Researcher: The target is H/ACA ribonucleoprotein complex subunit 2 from Macrostomum lignano: MGKHKQKKHVQEEDAAEPVVDAEPQEAEVEEAAAAPDGAKVRRPQVKMSYEEQLNYVTPIANPMAPKKVNKKLLKLIRKAKRGKKVHQGVKLIPKLIVKKRQSGIVVIAGDVTPIDVVSHLPLLLEEHSVPYCYSPSKREIGAACGSRRGIALVFVQRHDDFGDLFDKMRDKLLELPLPIS

The starting design is a 70-residue minibinder: SREENRALRRQYYEALEDFRKAVLANPDGTEDEFKALLEEKVEAGKNPGAKLLLKVFEKNGYPLEEFRSV

Predicted structure:
């Protein structure tokens, strides 16, 4: 009789307590920038809106996750990170997919420059039938992983603890069209 | 359909990779020269992915410097 895995994962997301594990990307550093100025620099603070984030994406960041999908993708990344099912790294992720034949989905930041840092990945992902999309902000991806640095891409693997959300997102990614603008 | 989307995305990113290679191989090339190469790919075969990439570049600019390492 064990059917014990239902909505528990959903409830932890009340934003009541962010349980964040430090991502081992590298020596943690703070930006002592003391964030003080209301100039028109990149802002401070808080969070840019989704629409504002789109101002900084590269022209080739397609398919881009729509606003609602992006919000759920970031939620999925946060859940998967707590379960140790998120990998990052431009060299590691291709290795996991190609050599280790791991399955999952990939989210690529749309504001990574120069674009050649990630531009080769979509074709590799298509060749290996790995669902993917772009998300507008490397800082939001980083924040979902518990990092103060921006993260250019992540590979999320399935686990039953968040499997419903994972499966839903995987299916939406497979259906995202390229824009014809 | 998923299969149509996948085929279109593959064509799009194949065209992007060919464009990138051309830009890297010709560091003194002009935007018009690279545009012409992409247009030739569109005309040479039914390639809706390459056609879409051309539209993306026409609307947003051609990312030549973004592909060239300094």

How does it sit?

Modeller: Its first helix does most of the work. Binder R2, R9, R10 and R20 form salt bridges with target E175, E126, E127 and D116 respectively, while Y13 rests against target P122 and L123. Helix 3 meets target loops at P59 and L178, and helix 4 covers target I115. All structures and binding changes here are computed predictions, not measurements.

Researcher: What happens with N5Q, R9S, R10L and E14K in helix 1?

Modeller: The candidate ranks worse than the start and has no reliable pose. Losing the bridges to target E126 and E127 is a plausible cause, though the four substitutions cannot be separated.

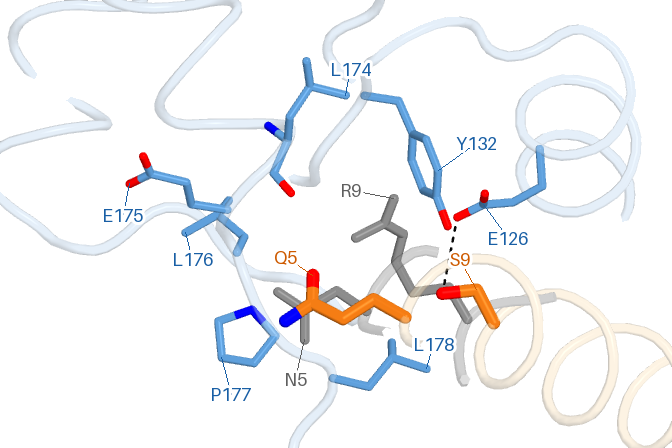
R9S and N5Q near target E126 and E175, with old side chains gray, new ones orange and target residues blue. These views use one predicted model apiece and draw its polar contacts as dashes; a bond that most other predictions lack is treated as absent in the text.

Researcher: And R2E and N5K, with K59R in helix 3?

Modeller: Predicted affinity decreases sharply, and the binder's placement is uncertain. R2 pairs with target E175, so a glutamate there probably turns attraction into repulsion.

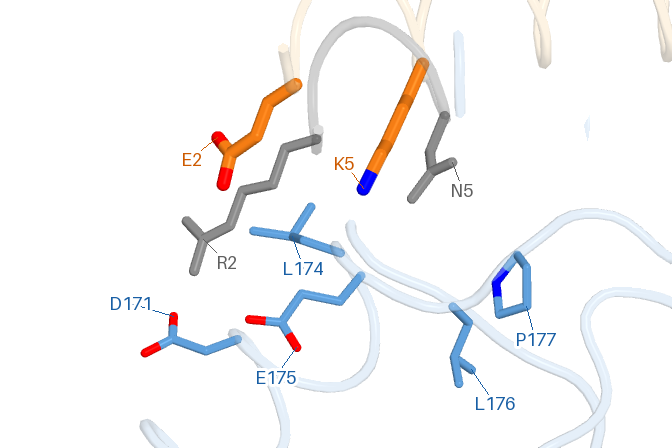
R2E and N5K near target D171, L174 and E175.

Researcher: What about N5K and K59R with the loop substitution G29A?

Modeller: This comes out behind the start in the prediction. K5 loses asparagine's hydrogen bond to the target E175 backbone, although R59 gains packing against target I180. Position 29 makes no lasting contact. The milder setback suggests R2E adds to the previous candidate's loss.

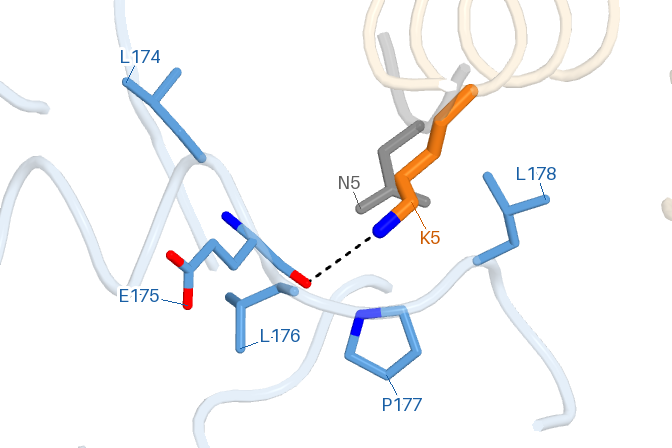
N5K beside target E175 and L178.

Researcher: How do R2Y, R6L and N60D fare?

Modeller: They rank far worse, with no dependable pose. Tyrosine cannot keep R2's bridge to target E175, and aspartate puts a charge where N60, in helix 3, meets target P59. Either could contribute.

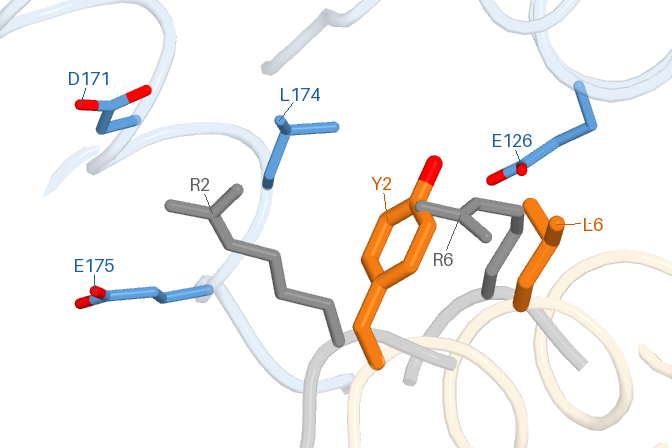
R2Y and R6L near target E126 and E175.

Researcher: What about N26D in a loop, V42I in helix 2 and V56I in helix 3?

Modeller: Predicted affinity increases, making this the running best. Of the three, only position 56 steadily touches the target, and the larger isoleucine may fit target P59 more snugly. Binder Y12 also gains a hydrogen bond to the target I60 backbone and packing against target N62.

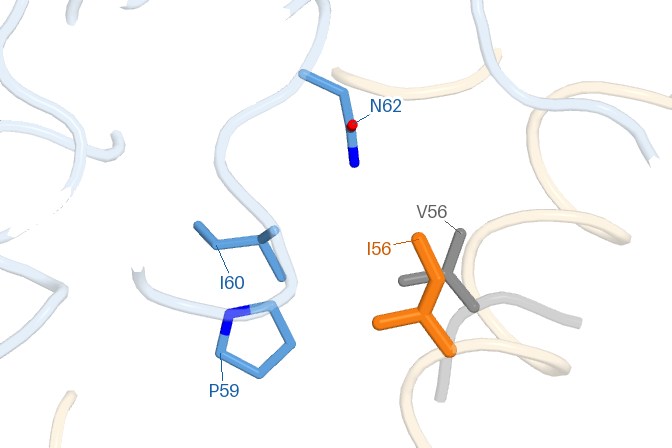
V56I beside target P59, I60 and N62.

Researcher: From there, what do R9F, L53W, I56F and N60L do?

Modeller: The candidate is expected to be a much weaker binder, and cannot be placed reliably. Phenylalanine cannot replace R9's bridge to target E126, and bulky rings on helix 3 may crowd target P59 and I60.

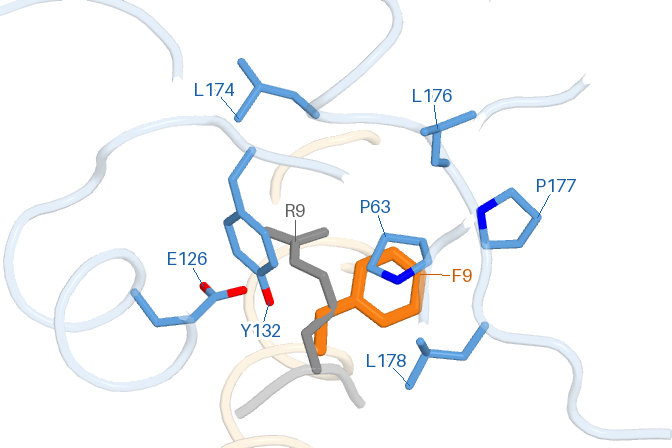
R9F, overlaid on the earlier pose, near target E126 and L178.

Researcher: And I56T, with E40K in helix 2 and T30P and K46P in loops?

Modeller: That ranks worse. T56 still meets target P59, but binder Y12 loses its hydrogen bonds to target I60 and N62. Smaller, polar threonine may support this patch poorly, though the other substitutions could act from outside the interface.

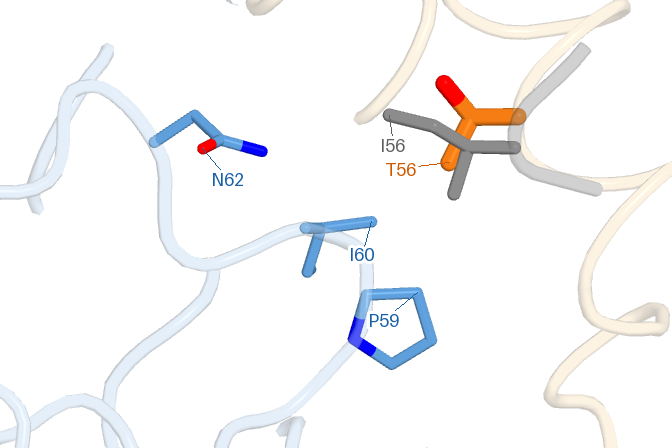
I56T beside target P59, I60 and N62.

Researcher: What follows from R2L, R20V and L53E?

Modeller: A large decrease in predicted affinity. L2 keeps the packing against target L174 but lacks the bridges R2 makes to target D171 and E175 in the running best. V20 gives up the bridge to target D116. Packing alone seems a poor replacement for charge pairing.

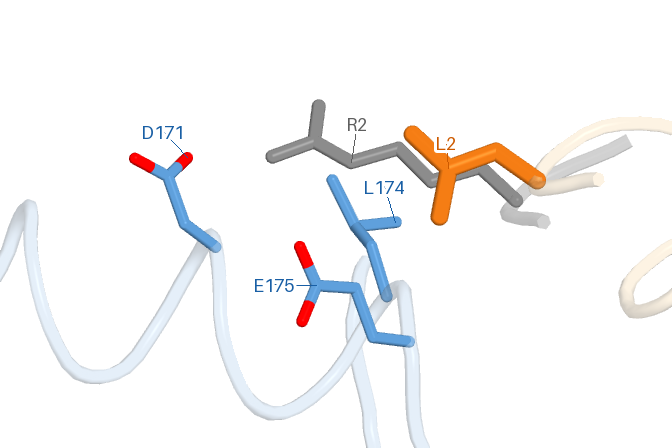
R2L near target D171, L174 and E175.

Researcher: Suppose R2E and N5K come with L52Q in helix 3?

Modeller: The candidate comes out far behind in the prediction. E2 loses both salt bridges, and K5 only grazes target E175. Q52 trades packing against target P179 for a backbone hydrogen bond, which does not rescue the combination.

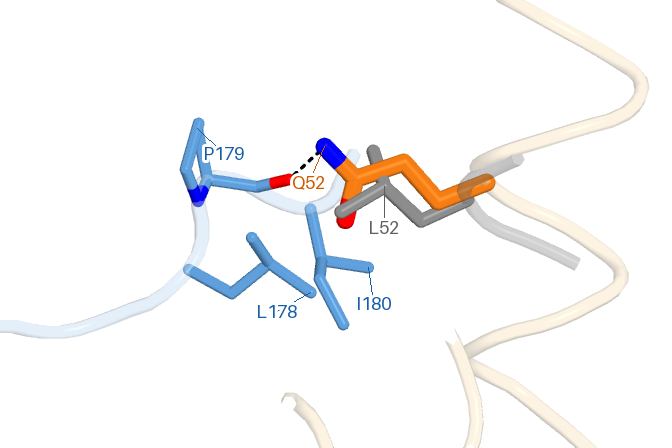
L52Q beside target L178, P179 and I180.

Researcher: How about R9K, Y12F and L53M?

Modeller: It ranks far worse. K9 keeps the bridge to target E126, but F12, lacking a hydroxyl, loses the hydrogen bonds to target I60 and N62. M53 has no stable contact. That points toward the Y12 hydroxyl without isolating it.

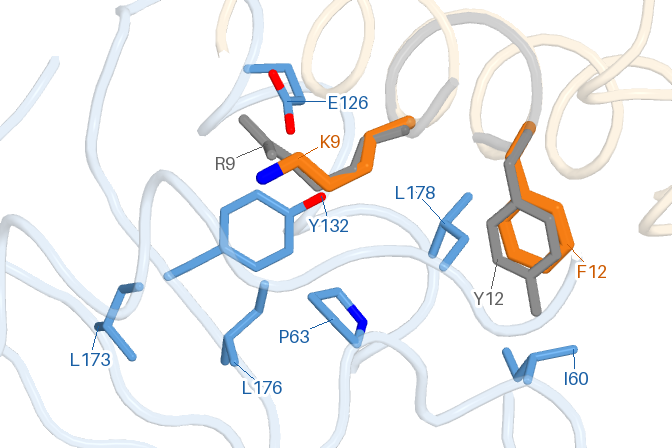
R9K and Y12F near target I60, E126 and L178.

Researcher: And L8M and E17K in helix 1, with L52R?

Modeller: Predicted affinity decreases greatly. M8 shifts from target I180 to L178, while K17 still touches target L123. R52 gains a hydrogen bond to the target L178 backbone but stops packing against P179, so a charge may suit this nonpolar stretch poorly.

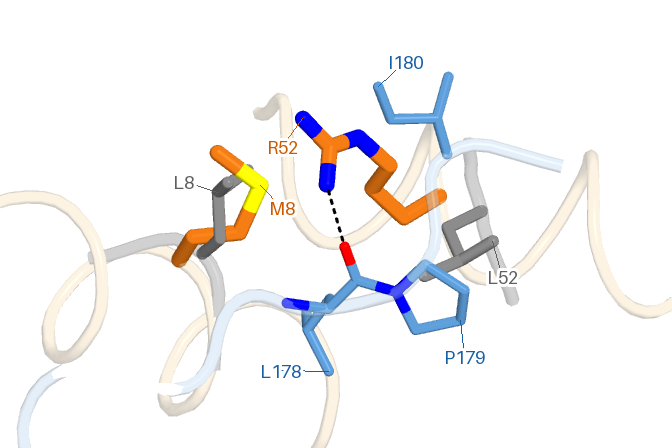
L52R and L8M near target L178, P179 and I180.

Researcher: What about E33L and E39R in helix 2, with I56L?

Modeller: This is expected to be a much weaker binder. Positions 33 and 39 stay off the interface. L56 reaches target I60 as well as P59, while binder Y12 loses both hydrogen bonds. Leucine's different branching may disturb that patch.

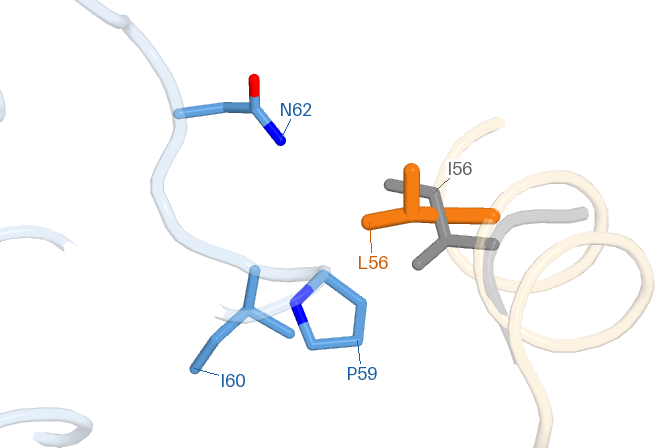
I56L beside target P59, I60 and N62.

Researcher: What do R6K, E33A and K51E give?

Modeller: The candidate comes out ahead in the prediction and becomes the running best. In helix 1, R6 only brushes target E126, whereas K6 forms a salt bridge with it and a hydrogen bond to its backbone. The shorter side chain may place its charge better, though A33 and E51 could help indirectly.

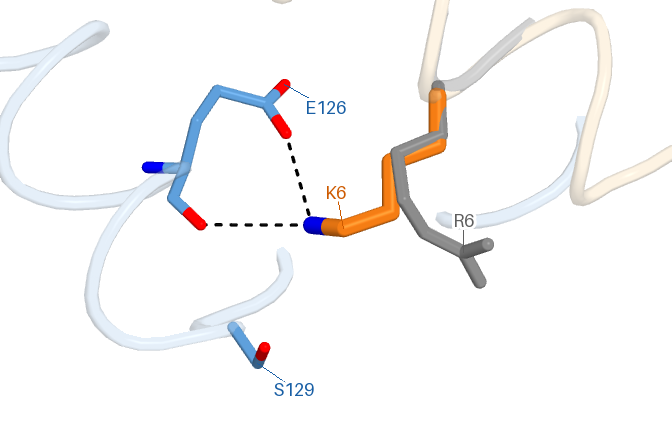
R6K near target E126 and S129.

Researcher: And A7R and Y13W in helix 1, with K35R and E40K in helix 2?

Modeller: It ranks better, and all four carry forward. W13 gives up tyrosine's hydrogen bonds to the target backbone at I60 and N62 but keeps its packing against P122 and L123. It also packs against target I60 and Y134 and hydrogen-bonds to Y132. The larger ring plausibly fills this site better, as the other three make no steady target contact.

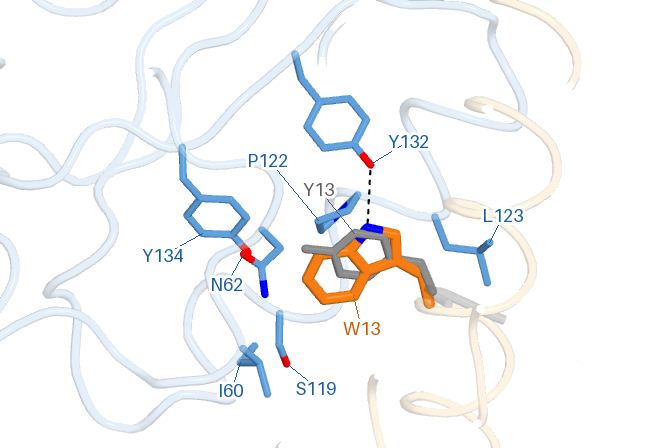
Y13W among target I60, P122, L123, Y132 and Y134.

Researcher: What happens with R9W, I56L and N60M?

Modeller: Predicted affinity decreases steeply. L56 and M60 still touch target P59. W9 spreads along target P177 to P179, but target E126 loses its bridges to both binder positions 6 and 9, which may outweigh the added packing.

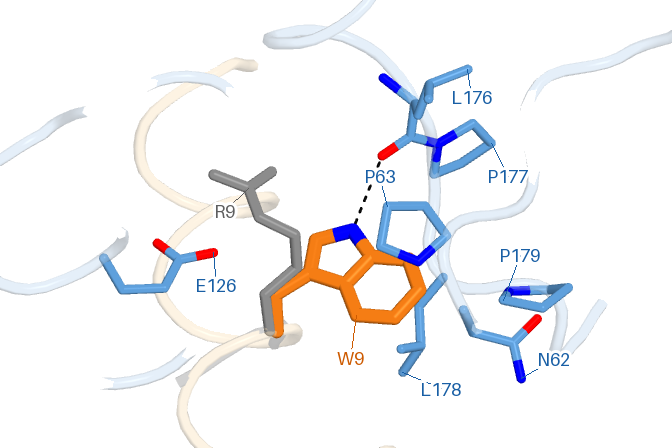
R9W near target P63, E126 and L178.

Researcher: And R9Y, E17Y and L53W?

Modeller: The prediction puts this far behind the running best. Y9 hydrogen-bonds to the target backbone from L176 to L178, Y17 leans on target L123, and W53 on target I60. Yet both bridges to target E126 disappear again, suggesting that charge matters more here than extra contact.

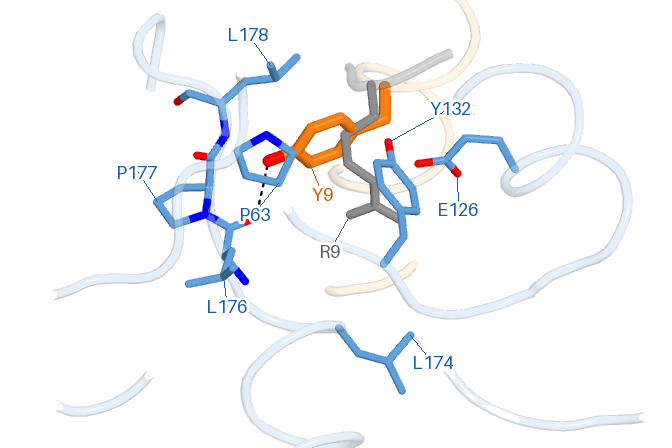
R9Y near target E126, L176, P177 and L178.

Researcher: Which design is best overall?

Modeller: The one combining R6K, A7R, Y13W, N26D, E33A, K35R, E40K, V42I, K51E and V56I. It ranks far better than the start, with a confidently predicted interface: SREENKRLRRQYWEALEDFRKAVLADPDGTEDAFRALLEKKIEAGKNPGAELLLKIFEKNGYPLEEFRSV

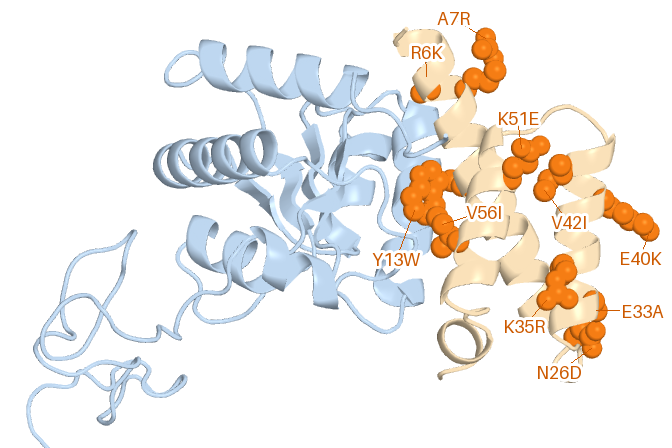
The final complex, with the target pale blue, the binder pale orange and side chains that differ from the start as orange spheres.

Researcher: So what does this target want from a binder?

Modeller: The predictions favor positive side chains on helix 1 facing the target's acids: R2 for D171 and E175, and K6 and R9 for E126. They also favor N5 and Y12 for hydrogen bonds, and a large aromatic at position 13. On helix 3, nonpolar L52 suits target L178 to I180, and I56 suits target P59. E66 and F67, never varied, cover target I115.

Candidates rank worse when they replace R2 or R9, remove the Y12 hydroxyl, make position 52 polar, or exchange I56 for threonine, leucine or phenylalanine. Because substitutions come in groups, each preference is an inference, but the predictions consistently disfavor trading the salt bridges at positions 2 and 9 for nonpolar or aromatic bulk.